# Editing a nanobody against bacterial NIF3

Target, the bacterial NGG1p interacting factor NIF3: MFVICFYVPKAKSAQVKEAMFQAGAGQIGLYSHCAFEVQGVGQFKPLTGSMPAIGQIDSLEYVEEVKVEMACQSEKIHEVISAMKAAHPYEEVAFHIIRSVDLSED

Starting nanobody, 120 residues: QVKLQQSGGGLVQPGGSLRLSCAASESISDDDLLGWYRQAPGNQRELVATILFGIDTDYADSVKGRFTISRDNAKNTVYLQMNNLEPGDTAVYYCNLFPIYHPDPDLSYWGQGTQVTVSS

Predicted starting complex, target first:
Amino acid sequence: MFVICFYVPKAKSAQVKEAMFQAGAGQIGLYSHCAFEVQGVGQFKPLTGSMPAIGQIDSLEYVEEVKVEMACQSEKIHEVISAMKAAHPYEEVAFHIIRSVDLSED
Amino acid sequence: QVKLQQSGGGLVQPGGSLRLSCAASESISDDDLLGWYRQAPGNQRELVATILFGIDTDYADSVKGRFTISRDNAKNTVYLQMNNLEPGDTAVYYCNLFPIYHPDPDLSYWGQGTQVTVSS
Repeated sequence: MFVICFYVPKAKSAQVKEAMFQAGAGQIGLYSHCAFEVQGVGQFKPLTGSMPAIGQIDSLEYVEEVKVEMACQSEKIHEVISAMKAAHPYEEVAFHIIRSVDLSED
Repeated sequence: QVKLQQSGGGLVQPGGSLRLSCAASESISDDDLLGWYRQAPGNQRELVATILFGIDTDYADSVKGRFTISRDNAKNTVYLQMNNLEPGDTAVYYCNLFPIYHPDPDLSYWGQGTQVTVSS
């Protein structure tokens, strides 16, 4: 099982989560739509050659966003990641996939 | 563009074994999701096996204990070892490479397909 961690503007979090739920993420036992999110501040500095929608080249920028975590079964990972990218407001999605060890499975 | 070249299919008797190979034209990242799918006539393509991070394997229930997915990074190749074959395993088998961190949500690469036929 995997945990998907992604970063998104708060106003767009619900649409991305829903797309991932419909693809099969966030199913834990008899509970669907399982997710955790935390508000935070992302930062980045656009480099020469970028076309930033926010900020200026070589200037450090800060953005309010949420970090979202969802569980995802291995068999669903392709569909869930594809759905996340398609629904996400940014072309370049910041995310990570973390392996979760399930000690109840032998 | 990544090209996937498949080999290793054919005709086999029930209970027999085959090993499918899928060679990539470029290095396979540990972050690539590699999979085998199959499609029998009149059916939709179905997932058979996947491997992620080089070690995380998953299998369709119908093939668990009989099929094994593996990869050889030095050869940029993914394999499907198919043991104790049954007539229900008859299909065209496709390998797939999905680059998880690529921004295009629809980008993946498919092999050309390999026929596996299990008949007495």

The target site combined a helical face, running from Ser74 to Ala86, with neighbouring strands carrying Phe2, Phe95, Ile97 and Arg99. Numbering is sequential along each chain, with no antibody scheme applied. All structures and binding outcomes here came from computation, not experiment. Each variant carried one edit to the binder and was compared with the reference, the best design up to that point.

## 1. Asp104 to His

Asp104, in CDR3, only grazed target Lys85. Applied to this binder, His was predicted to be highly detrimental to binding. No reliable pose emerged. Losing a negative charge near the lysine may have mattered, but so faint a contact explains little.

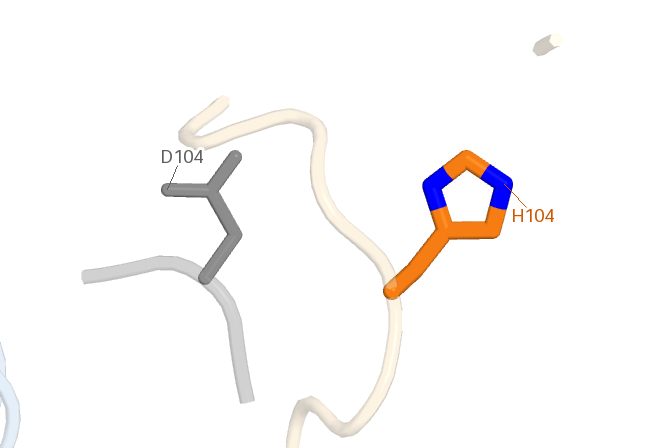
Asp104 to His laid onto the reference pose, with the old side chain gray and the new one orange; target residues, blue in other close-ups, are too distant to be drawn. Each close-up shows one of several predicted models, with close polar atoms joined by dashes; a bond that most other predictions lack is treated as absent in the text.

## 2. Ile100 to Phe

Ile100, in CDR3, lay against target Phe95 and Ile97, and its backbone hydrogen-bonded to target Lys85. The predicted affinity class for Phe was severely compromised. The complex could not be modelled with confidence, perhaps because a rigid ring was too bulky for the space between helix and strand.

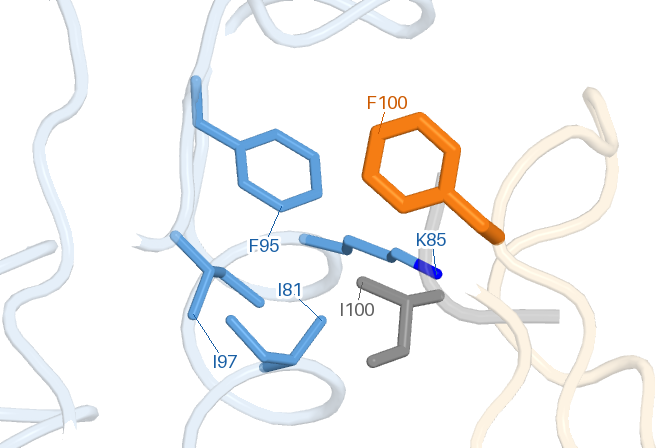
Ile100 to Phe laid onto the reference pose, with target Ile81, Lys85, Phe95 and Ile97.

## 3. His102 to Trp

His102, in CDR3, made a backbone hydrogen bond to target Lys85. Per the model, Trp probably impaired recognition severely. It gave no dependable pose. Trp can offer the same backbone atoms, so the side chain may have affected the loop's shape.

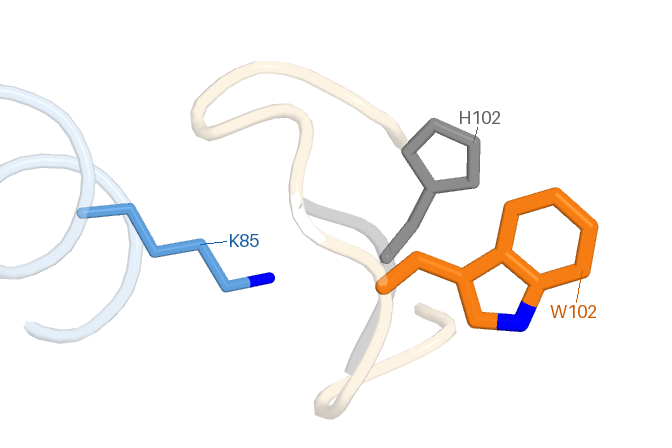
His102 to Trp, with target Lys85.

## 4. His102 to Tyr

The same histidine, with its backbone bond to target Lys85, was exchanged for a smaller aromatic than Trp. Tyr was predicted to be detrimental to binding, though less so than Trp. The pose was again uncertain, suggesting that a ring alone could not stand in for His.

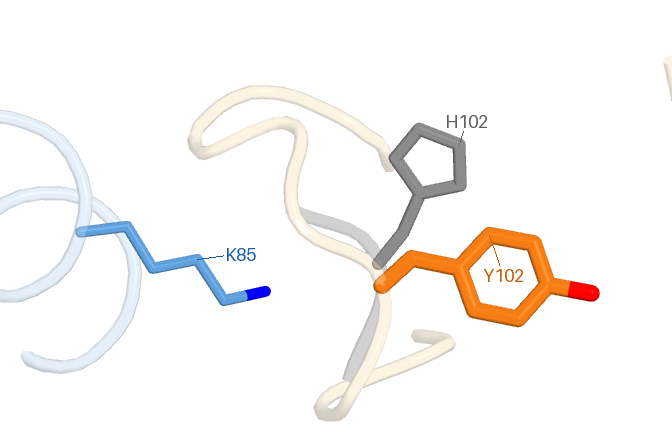
His102 to Tyr, with target Lys85.

## 5. Asp56 to Thr

Asp56, in CDR2, rested on target Phe2 and Arg99 and formed a salt bridge with the arginine. The computed affinity class for Thr was essentially unaltered. Thr kept both packing contacts without the salt bridge, while binder Phe53 lost touch with target Phe2. The charge pair appeared dispensable, and the starting design remained the reference.

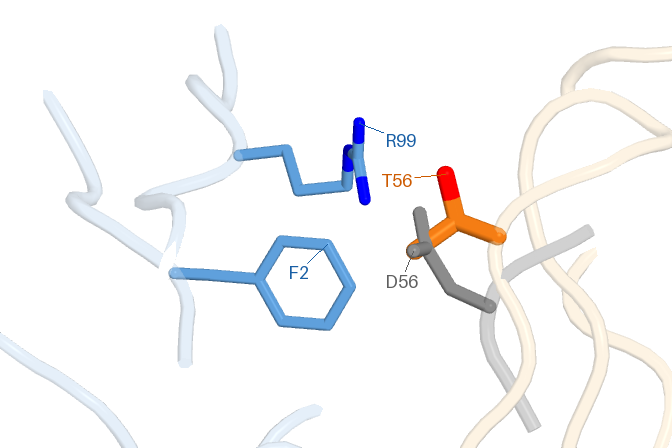
Asp56 to Thr, with target Phe2 and Arg99.

## 6. His102 to Gln

His102, bonded through its backbone to target Lys85, was replaced with a flexible polar residue. Per the model, Gln probably impaired recognition. No trustworthy pose was found. Neither larger rings nor an amide had matched His, a preference that its backbone contact did not explain.

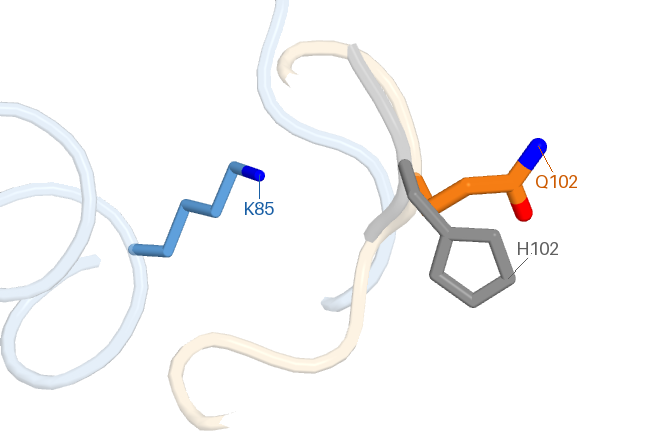
His102 to Gln, with target Lys85.

## 7. Tyr101 to Phe

Tyr101, in CDR3, packed against target Phe95 and hydrogen-bonded to the backbone of target Ile97. Removing its hydroxyl was predicted to be neutral for binding. Phe kept the packing and gave up the hydrogen bond, which suggested that the ring did most of the work. The edit was not kept.

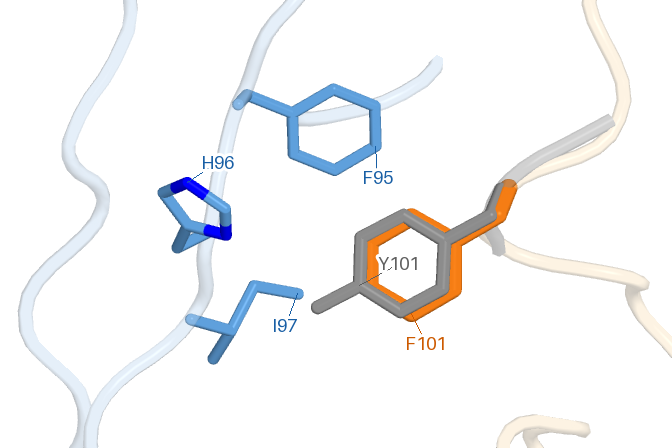
Tyr101 to Phe, with target Phe95, His96 and Ile97.

## 8. Pro99 to Ile

Pro99, in CDR3, made only marginal contact with target Lys85. The predicted affinity class for Ile was severely compromised. The variant had no convincing pose. Proline restricts the backbone, so it may have been holding its neighbours in position against the target.

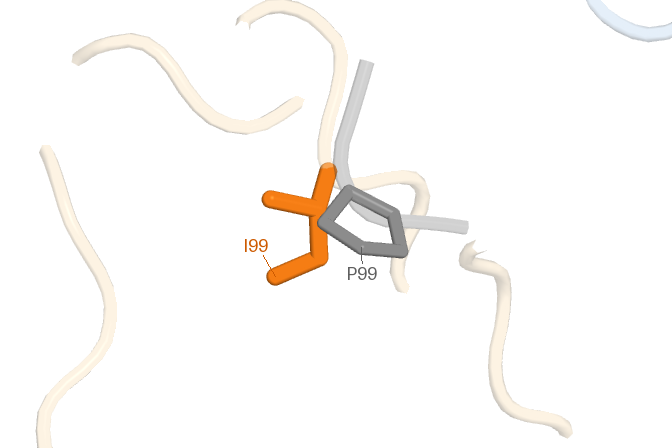
Pro99 to Ile, with no target residue near enough to be drawn.

## 9. Thr50 to Ile

Thr50, in CDR2, had no consistent contact with the target. Per the model, Ile probably enhanced recognition. It packed against target Phe2 and Ser74. Ile retains threonine's branched shape but is longer and nonpolar, so it plausibly filled a gap beside the phenyl ring. This variant became the reference.

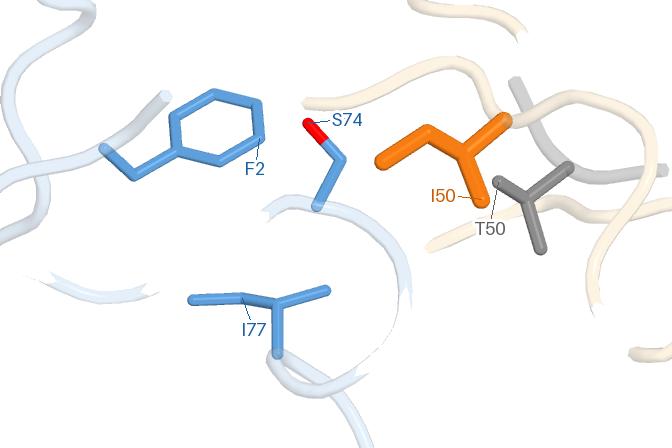
Thr50 to Ile, with target Phe2, Ser74 and Ile77.

## 10. Leu33 to Thr

Leu33, in CDR1, sat against Ile77 and His78 on the target helix. Applied to this binder, Thr was predicted to be detrimental to binding. It made no lasting target contact, probably being too short to reach. Elsewhere, binder Pro105 gained packing on target Ser82, while binder Pro99 lost a backbone hydrogen bond that the reference made to target Lys85.

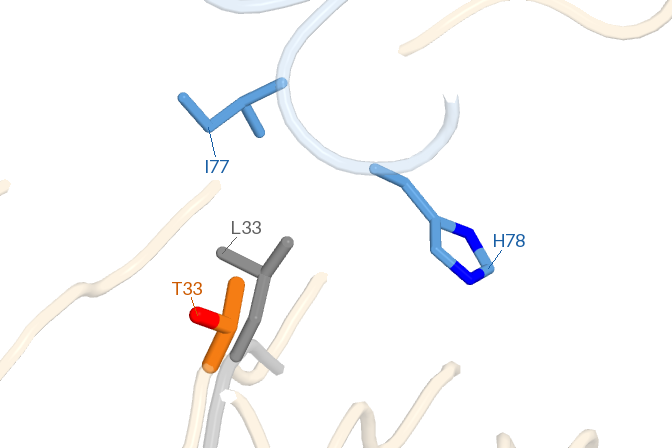
Leu33 to Thr, with target Ile77 and His78.

## 11. Ser108 to Glu

Ser108, in CDR3, just brushed target His78. The modelled affinity class for Glu was unaltered. The longer side chain hydrogen-bonded to His78, but such a bond may only have replaced bonds to water. The reference kept Ser.

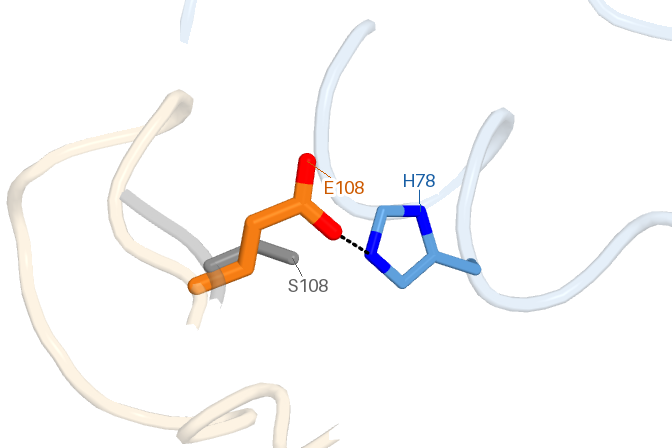
Ser108 to Glu, with target His78.

## 12. Ile100 to Leu

In the reference, Ile100 touched target Phe95 and kept its backbone bond to target Lys85. Per the model, Leu probably enhanced recognition. It preserved that bond and packed on target Ile81 instead. Binder Tyr101 gained a hydrogen bond to the target Phe95 backbone, and binder Ser108 gained one to target His78. Moving the branch point without adding Phe's bulk may have let the loop settle better. This variant, carrying Ile50 and Leu100, became the reference.

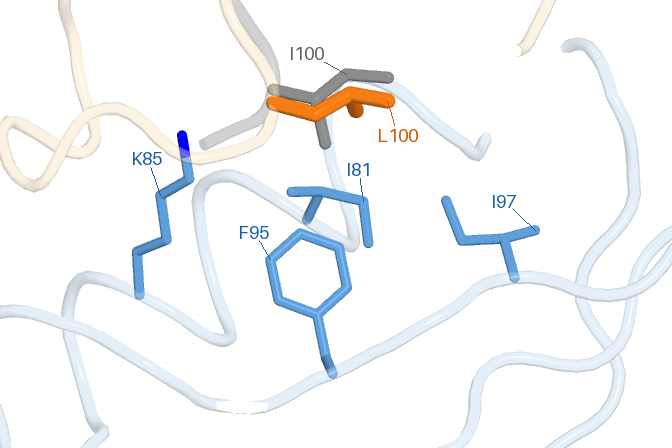
Ile100 to Leu, with target Ile81, Lys85, Phe95 and Ile97.

## 13. Leu33 to His

Leu33 now leaned on target His78. Substituting His was predicted to be highly detrimental to binding. No pose could be assigned with confidence. Together with Thr, this suggested that the position needed a nonpolar side chain of about leucine's reach.

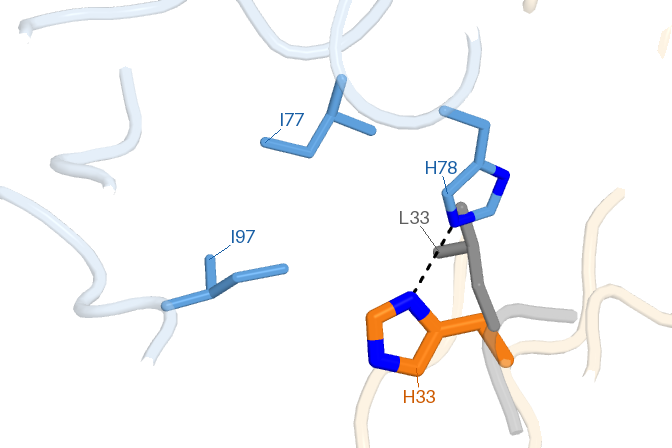
Leu33 to His, with target Ile77, His78 and Ile97.

## 14. Asp56 to Ile

At this stage Asp56 simply packed against target Arg99. The predicted affinity class for Ile was about unchanged. Ile touched both Arg99 and target Phe2, while binder Ser108 lost its bond to target His78. With acidic, polar and nonpolar residues faring alike, the position seemed tolerant. Asp was retained.

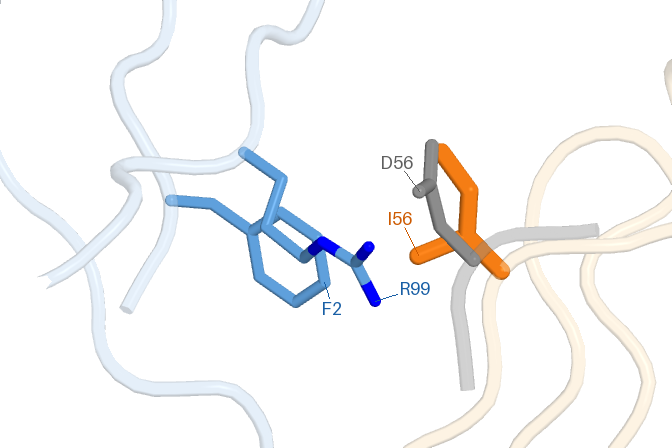
Asp56 to Ile, with target Phe2 and Arg99.

## 15. Ser108 to Thr

Ser108 was hydrogen-bonded to target His78 in this reference. Per the model, Thr probably left recognition intact. It packed against the histidine instead of bonding to it. As with Glu, the nature of this contact seemed to matter little, and Ser stayed.

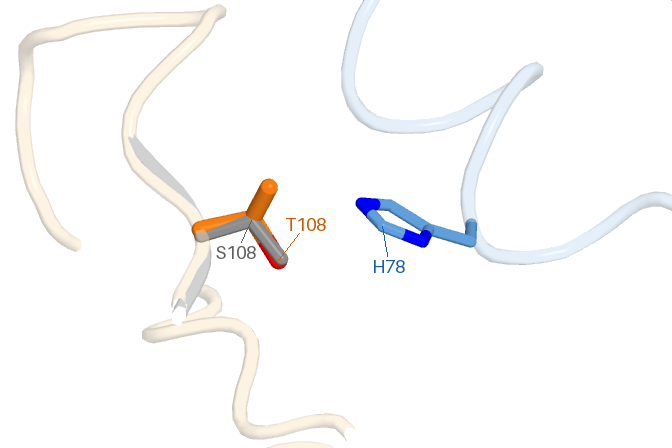
Ser108 to Thr, with target His78.

## 16. Phe53 to Tyr

Phe53, in CDR2, lay against target Ile97. Adding a hydroxyl was predicted to be beneficial for binding. Tyr kept the packing and hydrogen-bonded to the Ile97 backbone, although binder Ser108 lost its bond to target His78. The hydroxyl probably satisfied a free backbone group on the target strand. Tyr53 joined Ile50 and Leu100 in the new reference.

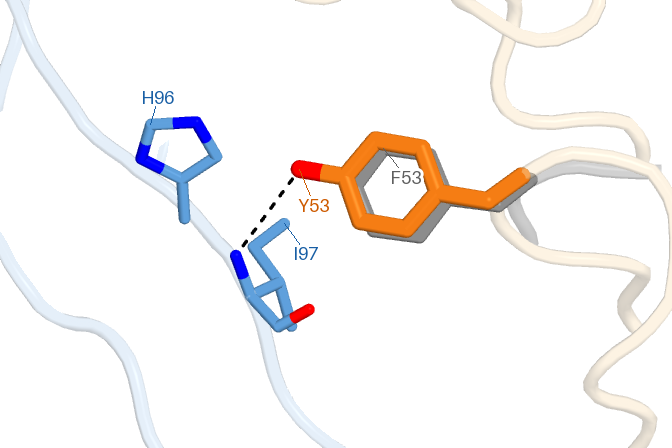
Phe53 to Tyr, with target His96 and Ile97.

## 17. Tyr53 to Leu

Tyr53 both packed on target Ile97 and bonded to its backbone. The computed affinity class for Leu was compromised. Leu scarcely reached Ile97. Binder Leu33 regained target Ile77 and binder Ser108 regained its bond to target His78, but these apparently did not make up for the lost ring and hydroxyl.

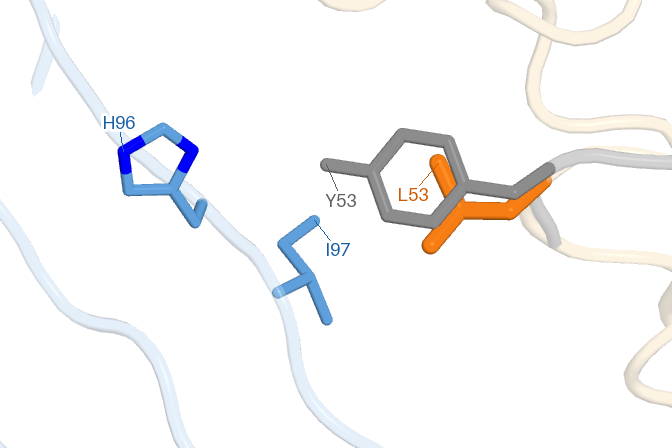
Tyr53 to Leu, with target His96 and Ile97.

## 18. Tyr101 to Val

Tyr101 rested on target Phe95 and hydrogen-bonded to that residue's backbone. Per the model, Val probably impaired recognition. It lost both interactions and only skimmed target Lys85. Since Phe had been tolerated in the starting design, the missing aromatic ring was the likelier cause.

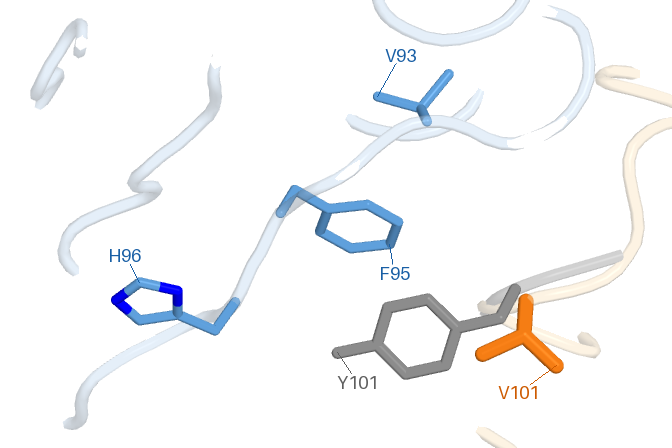
Tyr101 to Val, with target Val93, Phe95 and His96.

## 19. Asn96 to Glu

Asn96, at the base of CDR3, had only a glancing contact with target His78. Applied to this binder, Glu was predicted to be neutral for binding. It packed against and hydrogen-bonded to His78, and binder Pro105 gained packing on target Ser82. Once more, a polar contact to this histidine seemed to add little, and the edit was not carried forward.

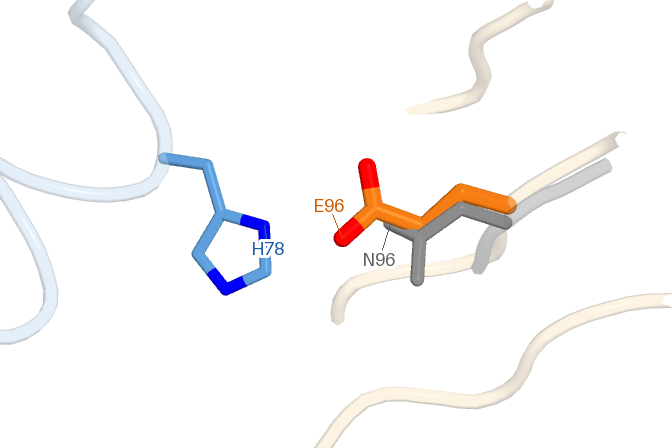
Asn96 to Glu, with target His78.

## The final design

The best design was variant 16, combining Thr50 to Ile, Ile100 to Leu and Phe53 to Tyr. Its interface was modelled with confidence, and it was predicted to bind far better than the starting nanobody.

Final sequence: QVKLQQSGGGLVQPGGSLRLSCAASESISDDDLLGWYRQAPGNQRELVAIILYGIDTDYADSVKGRFTISRDNAKNTVYLQMNNLEPGDTAVYYCNLFPLYHPDPDLSYWGQGTQVTVSS

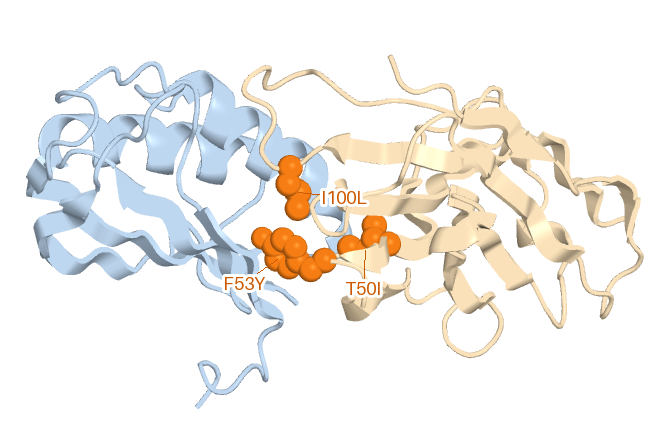
The whole final complex, with the target pale blue, the binder pale orange and the side chains that differ from the start as orange spheres.

## What this target wants from a binder

The predictions favored aliphatic side chains at three binder positions: Leu33 against target His78, Ile50 against target Phe2 and Ser74, and Leu100 between the target's helix and strand. Along that strand they favored aromatic rings: Tyr53 on target Ile97, where the hydroxyl helped, and Tyr or Phe at binder position 101 on target Phe95.

They also favored preserving the shape of CDR3. In the final model, the backbones of binder Pro99, Leu100 and His102 all hydrogen-bonded to target Lys85. Binder Phe98 and Pro105 also packed against the helix, though neither was edited.

The predictions argued against polar residues at binder position 33, Phe at 100, and small aliphatic replacements for the rings at 53 and 101. Every replacement tried for binder Pro99, His102 or Asp104 also lowered predicted binding, despite their sparse side-chain contacts. Binder positions 56, 96 and 108 tolerated the edits tried, but neither a salt bridge to target Arg99 nor extra hydrogen bonds to target His78 offered a clear predicted gain.